Side-chain substitutions in a minibinder against ferric uptake regulation protein

The binder covers a patch of helices, strands and loops on the ferric uptake regulation protein from Helcococcus, where charged and polar side chains lie among aromatic and aliphatic ones. All structures and binding effects described here are predicted by computer, and none is measured in a laboratory.

Target sequence: MDILKDKGLKSTKTRTKILNLLKENSPLTAEQIYEHLMDSNIKLSSIYRNLAIFVDENIVIKSVGFDNISYYQLNTDHHKHQIVCTNCNKVVMIENCPLHEIEKDLEKSTGFKIMSHSFEFSGLCEDCQNTNK

Starting binder, 76 residues: SRRARIIDVNISRLVRVAPDEQDALLDEFLEIVRQPGFSQNPAKLRRAEEIARQFEPEARAIMYEFVRRLARAERQ

Computed backbone of the complex, before any changes:
Amino acid sequence: MDILKDKGLKSTKTRTKILNLLKENSPLTAEQIYEHLMDSNIKLSSIYRNLAIFVDENIVIKSVGFDNISYYQLNTDHHKHQIVCTNCNKVVMIENCPLHEIEKDLEKSTGFKIMSHSFEFSGLCEDCQNTNK
Amino acid sequence: SRRARIIDVNISRLVRVAPDEQDALLDEFLEIVRQPGFSQNPAKLRRAEEIARQFEPEARAIMYEFVRRLARAERQ
């Protein structure tokens, strides 16, 4: 599916490279996207501009991690959420979003159509639980 | 870090209001402010502000706020 065409966006080399990268590697920060695409002469400002467009068009989900940095991933039914250890910063990915039934119930009770959501978990990983912290 | 959080938030606002034909100047500005110790280097701080002065008032205000907040965060 050509999501750029579906949203009426011009399919540029930069946009295609960003979306293909997120398809295979996500979630990523803008800095990480820049690092992956450095050999393509794509500038950091261009990456931020296109990510802003993609978020506005609901092509990409922007979330704020525990480090208070923005992470980006494709807006699919199988988007990922994080569990972050607050002591050692280990990250575990939740592969399947658990909120589908909750969102359906919320739509019924509020009359809203829910277009997106954002949540992450934080806690202590098994190793940090064992260090008496 | 506090520096990383400040950069991420302000860059999102900056690129929405600044003209994209000034992307080369934005890239130089962003490269300077991404460097560790940026706020402790007077020449780099001055250069970032010199770049900001080349922008229209709304974008420039965001860039000045950005530089000032980075400098304050580094001192604390």

Each variant is made from the baseline, the best design so far, and compared with it. Substituted positions always belong to the binder.

What comes of V to Y at position 15 with D to N at position 27? In the binder's first helix, V15 rests against target Y48 and R49. In the second, D27 touches target K43 and hydrogen-bonds to target S45.

Prediction: The variant ranks far lower, with no reliable bound structure. Added bulk or lost charge could be responsible, but the pair does not separate them.

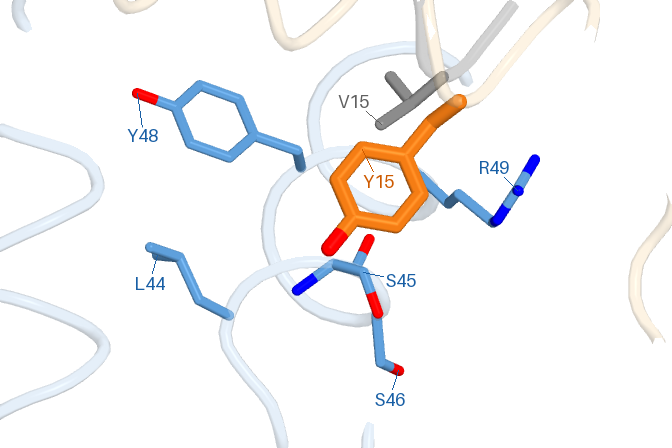
V to Y at position 15, with the old side chain gray, the new one orange, and target residues including S45, Y48 and R49 blue. These views use one predicted model apiece and draw its polar contacts as dashes; only those that persist from model to model count as bonds in the text.

How does R to P at position 16 fare? This first-helix arginine touches target A52 and forms a salt bridge with target D56.

Prediction: Predicted affinity decreases sharply, and the binder's placement becomes uncertain. Proline lacks a backbone amide hydrogen and probably disturbs the helix.

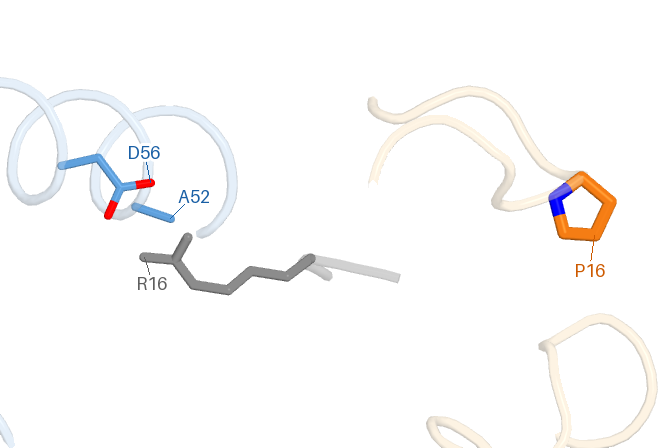
R to P at position 16, beside target A52 and D56.

What about D to A at position 20 with L to S at position 26? D20, in the loop between the first two helices, touches target R49, while second-helix L26 meets target S45.

Prediction: The predicted effect is strongly negative, and no convincing complex emerges. Losing leucine's nonpolar bulk may matter, though neither substitution is tested alone.

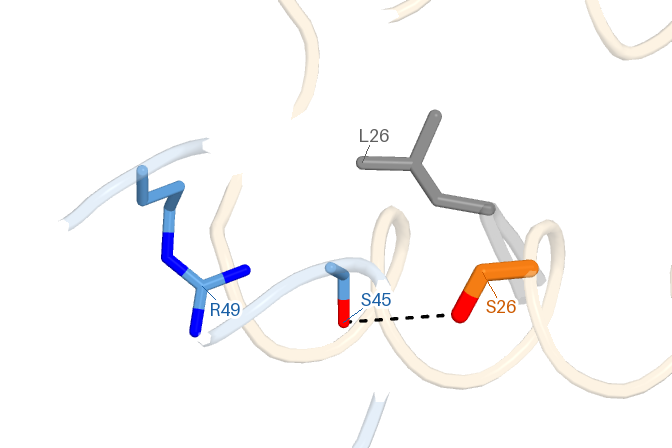
L to S at position 26, near target S45 and R49.

What does A to M at position 4 do? This first-helix alanine only grazes target I69.

Prediction: Methionine ranks much lower, leaving the binding geometry unresolved. A long side chain may not fit, but the faint original contact explains little.

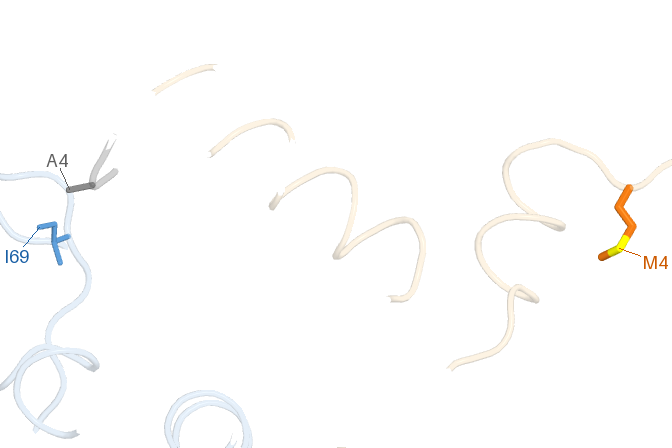
A to M at position 4, beside target I69.

What follows from I to G at position 11, where the first-helix isoleucine lies against target Y48?

Prediction: Predicted affinity decreases greatly, without a dependable model of the complex. Glycine likely removes nonpolar cover from the ring and loosens the helix.

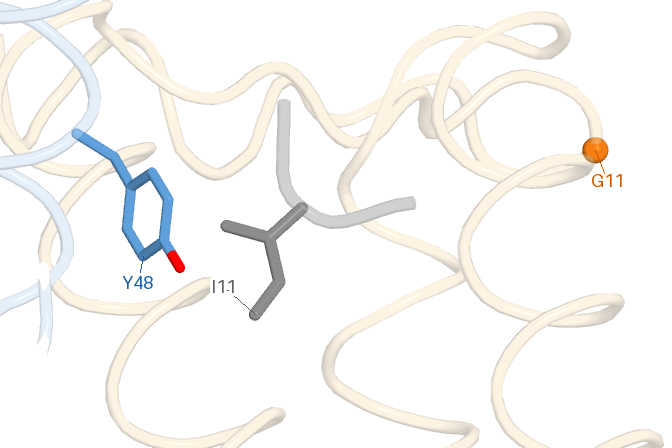
I to G at position 11, beside target Y48.

How does I to M at position 11 combine with D to A at position 20? The original residues touch target Y48 and R49, respectively.

Prediction: The pair ranks far lower and cannot be placed reliably. Flexible methionine may fit less well than branched isoleucine, although the loop substitution could also contribute.

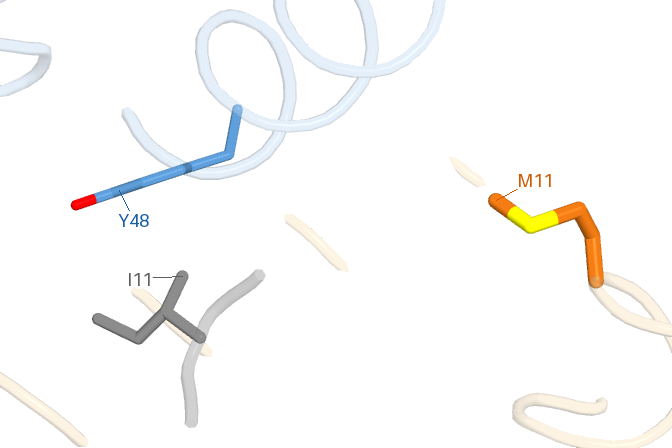
I to M at position 11, next to target Y48.

What happens with S to R at position 12? This first-helix serine hydrogen-bonds to target K62.

Prediction: The predicted effect is large and negative, with no clear docking arrangement. Arginine may crowd the site and repel the positively charged lysine.

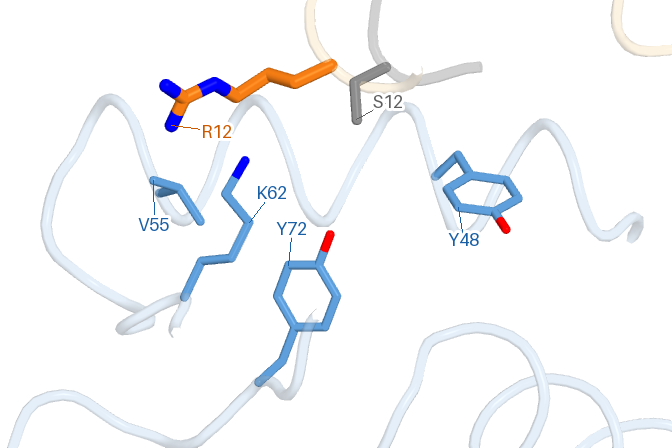
S to R at position 12, among target Y48, V55, K62 and Y72.

How does V to E at position 15 compare? Valine lies against target Y48 and R49, and its backbone hydrogen-bonds to that arginine.

Prediction: Glutamate ranks much lower, and its contacts cannot be assigned with confidence. Despite the nearby positive charge, partly burying a carboxylate is probably costly.

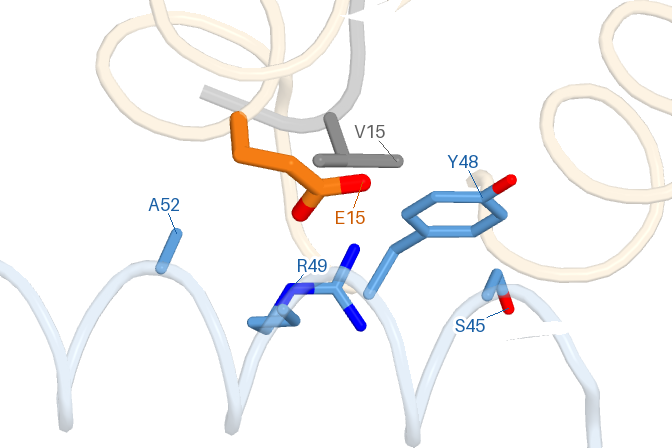
V to E at position 15, near target Y48, R49 and A52.

What about S to Q at position 12, replacing the serine that hydrogen-bonds to target K62?

Prediction: Predicted affinity increases, and this variant becomes the baseline. Glutamine keeps that bond, adds one to target S70 and rests against target Y48. Its neutral amide seems to offer more reach than serine without arginine's charge.

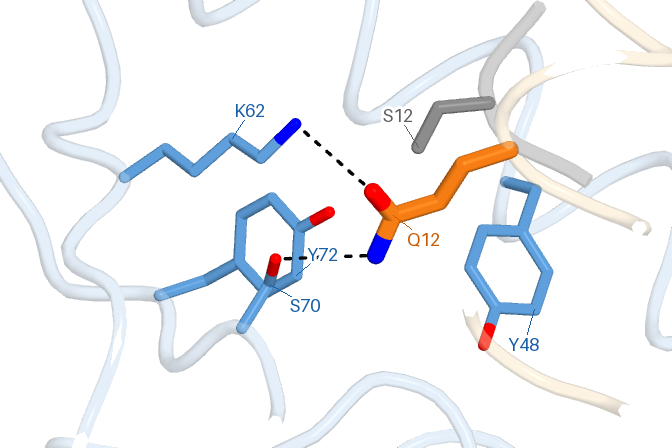
S to Q at position 12, among target Y48, K62 and S70.

What does R to F at position 34 do? This second-helix arginine forms a salt bridge with target E31.

Prediction: The variant ranks far higher and is carried forward. Phenylalanine settles against target L44, while the binder's own E31 gains a salt bridge with target K43. Both the nonpolar contact and the new charge pair may contribute.

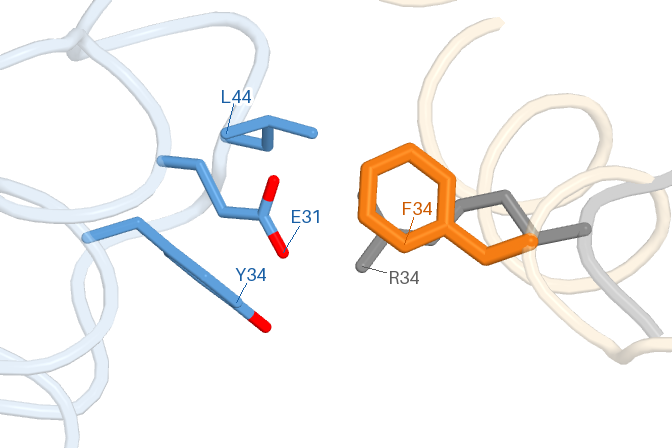
R to F at position 34, near target E31, Y34 and L44.

How does V to Y at position 15 fare alone? Valine still contacts target Y48 and R49, with a backbone hydrogen bond to the latter.

Prediction: Predicted affinity decreases steeply. Tyrosine touches both residues and hydrogen-bonds to the backbone of target S45, but loses the bond to R49. Elsewhere, binder D8 trades its hydrogen bond to target Y48 for one to S70, binder I11 leaves target L44, and binder Q12 leaves target Y48. The large ring apparently shifts the interface.

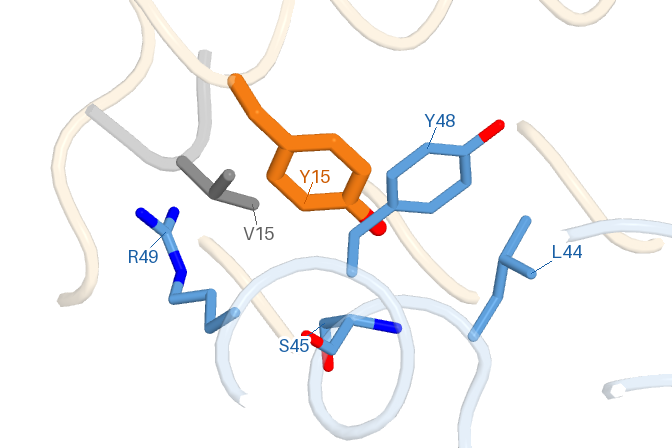
V to Y at position 15, among target L44, S45, Y48 and R49.

What comes of D to L at position 8 with D to Y at position 20? First-helix D8 touches target I69 and hydrogen-bonds to target Y48 and the S70 backbone. Binder D20 touches target R49.

Prediction: The predicted effect is strongly negative, with no trustworthy bound arrangement. Leucine's side chain cannot make those hydrogen bonds, a plausible cause, though tyrosine may share the blame.

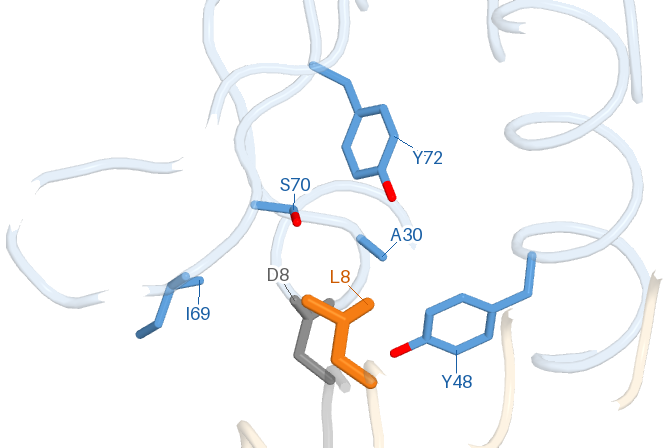
D to L at position 8, near target Y48, I69 and S70.

What about D to E at position 20 with R to A at position 46? D20 meets target R49, while third-helix R46 has no consistent target contact.

Prediction: The ranking is essentially unchanged, so the baseline stays. Glutamate preserves the charge and the contact, and alanine likewise finds no lasting partner.

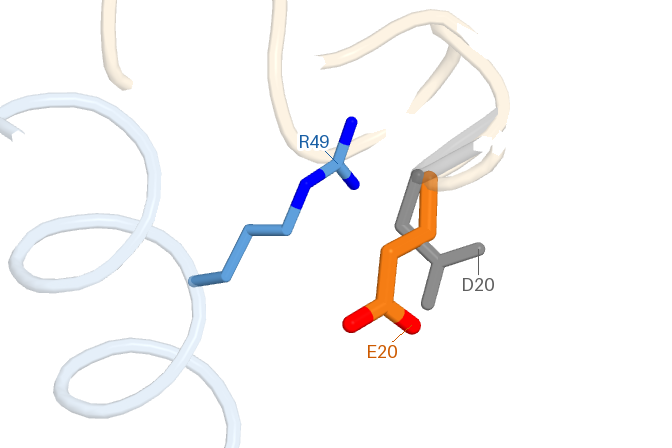
D to E at position 20, beside target R49.

What follows from D to I at position 20, replacing the acidic side chain that touches target R49?

Prediction: The predicted effect is neutral, and the substitution is not kept. Isoleucine also lies against the arginine, suggesting that this contact needs no negative charge.

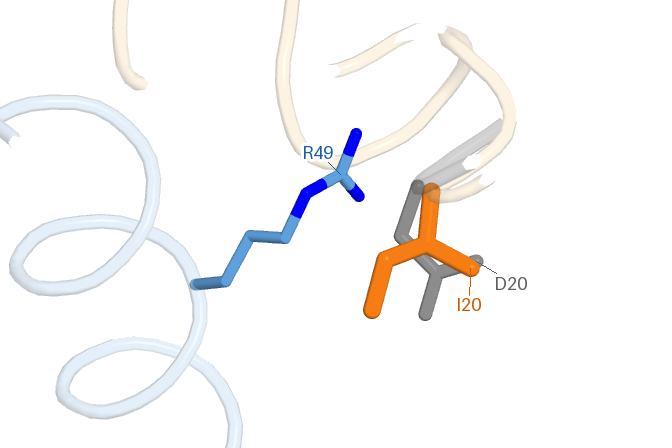
D to I at position 20, next to target R49.

How does D to Y at position 23 compare? This second-helix aspartate forms a salt bridge with target R49.

Prediction: Predicted affinity holds about level, and the baseline keeps aspartate. Tyrosine touches target S45 and R49, but the arginine loses the salt bridge, its contact with binder D20, and its hydrogen bonds to the binder backbone at V15 and A18. New packing may offset those losses.

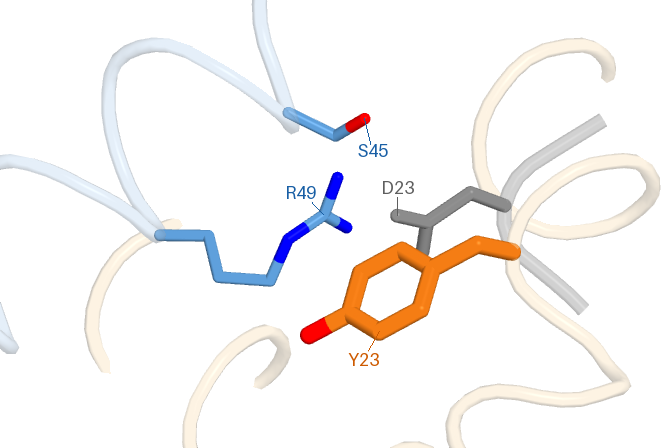
D to Y at position 23, near target S45 and R49.

What does R to L at position 16 do, where arginine pairs with target D56?

Prediction: The variant ranks about the same and is not adopted. Leucine makes no persistent target contact, so the salt bridge looks dispensable. Proline's earlier penalty more likely comes from the backbone.

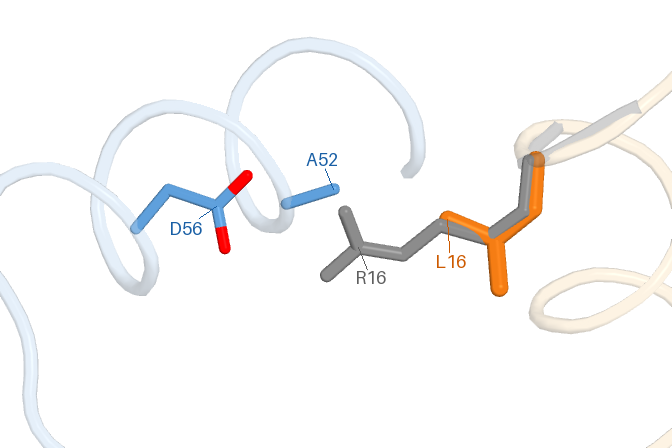
R to L at position 16, near target A52 and D56.

What happens with R to A at position 5 plus D to P at position 20? In this baseline, first-helix R5 touches target N68, and D20 touches target R49.

Prediction: The predicted effect is positive, and both substitutions enter the baseline. Each new residue keeps the same partner, while binder E31 loses its salt bridge with target K43. Proline may stiffen the loop and alanine may favor the helix, but neither can be credited alone.

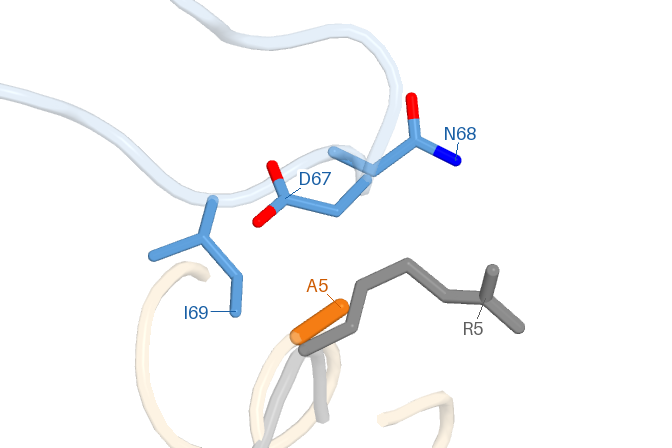
R to A at position 5, beside target D67, N68 and I69.

How does F to R at position 34 fare in this setting? Phenylalanine lies against target E31 and L44.

Prediction: Predicted affinity barely changes, and phenylalanine stays. Arginine regains its salt bridge with target E31 and now also touches target L44. Phenylalanine's large earlier advantage therefore seems to depend on the surrounding design.

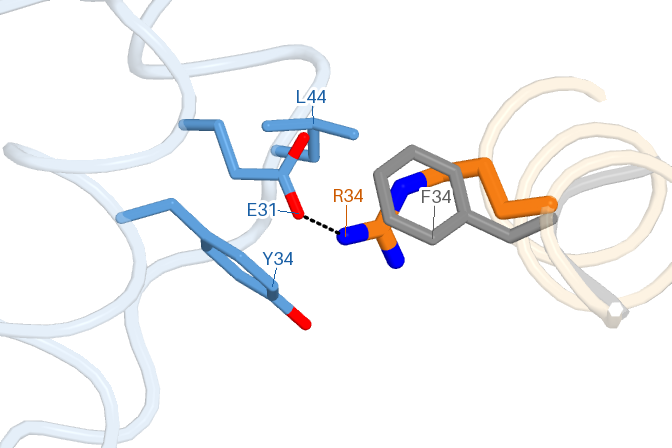
F to R at position 34, near target E31, Y34 and L44.

The best design overall ranks far higher than the start and has a confidently predicted interface. It carries R to A at position 5, S to Q at position 12, D to P at position 20 and R to F at position 34.

Final sequence: SRRAAIIDVNIQRLVRVAPPEQDALLDEFLEIVFQPGFSQNPAKLRRAEEIARQFEPEARAIMYEFVRRLARAERQ

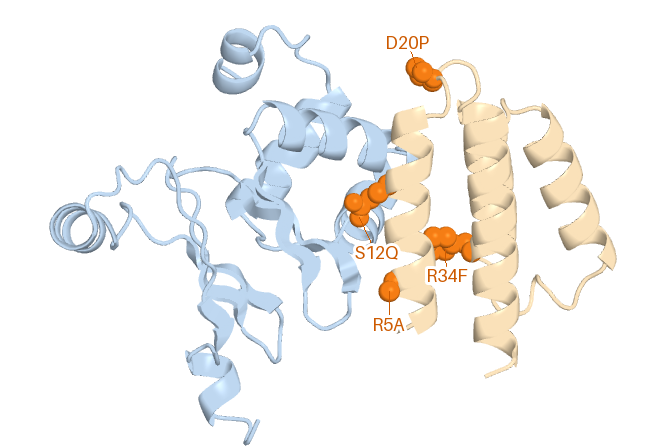
The final complex, with the target pale blue, the binder pale orange and side chains that differ from the start as orange spheres.

Against this target, the predictions favor a close fit around target Y48 and R49. On the binder's first helix, that means a hydrogen-bonding aspartate at position 8, branched nonpolar residues at 11 and 15, and a neutral glutamine at 12 that reaches target K62 and S70. The binder's loop backbone and D23 hold target R49, although tyrosine at 23 ranks similarly. Binder L26 and D27 cover target S45, but their individual importance is untested.

The predictions also favor alanine at 5 together with proline at 20, and a side chain at 34 that reaches target L44. Position 20 accepts varied chemistry, and position 16 needs no salt bridge. They weigh against methionine at 4, glycine at 11, arginine at 12, a large ring or negative charge at 15, and proline within the helix at 16.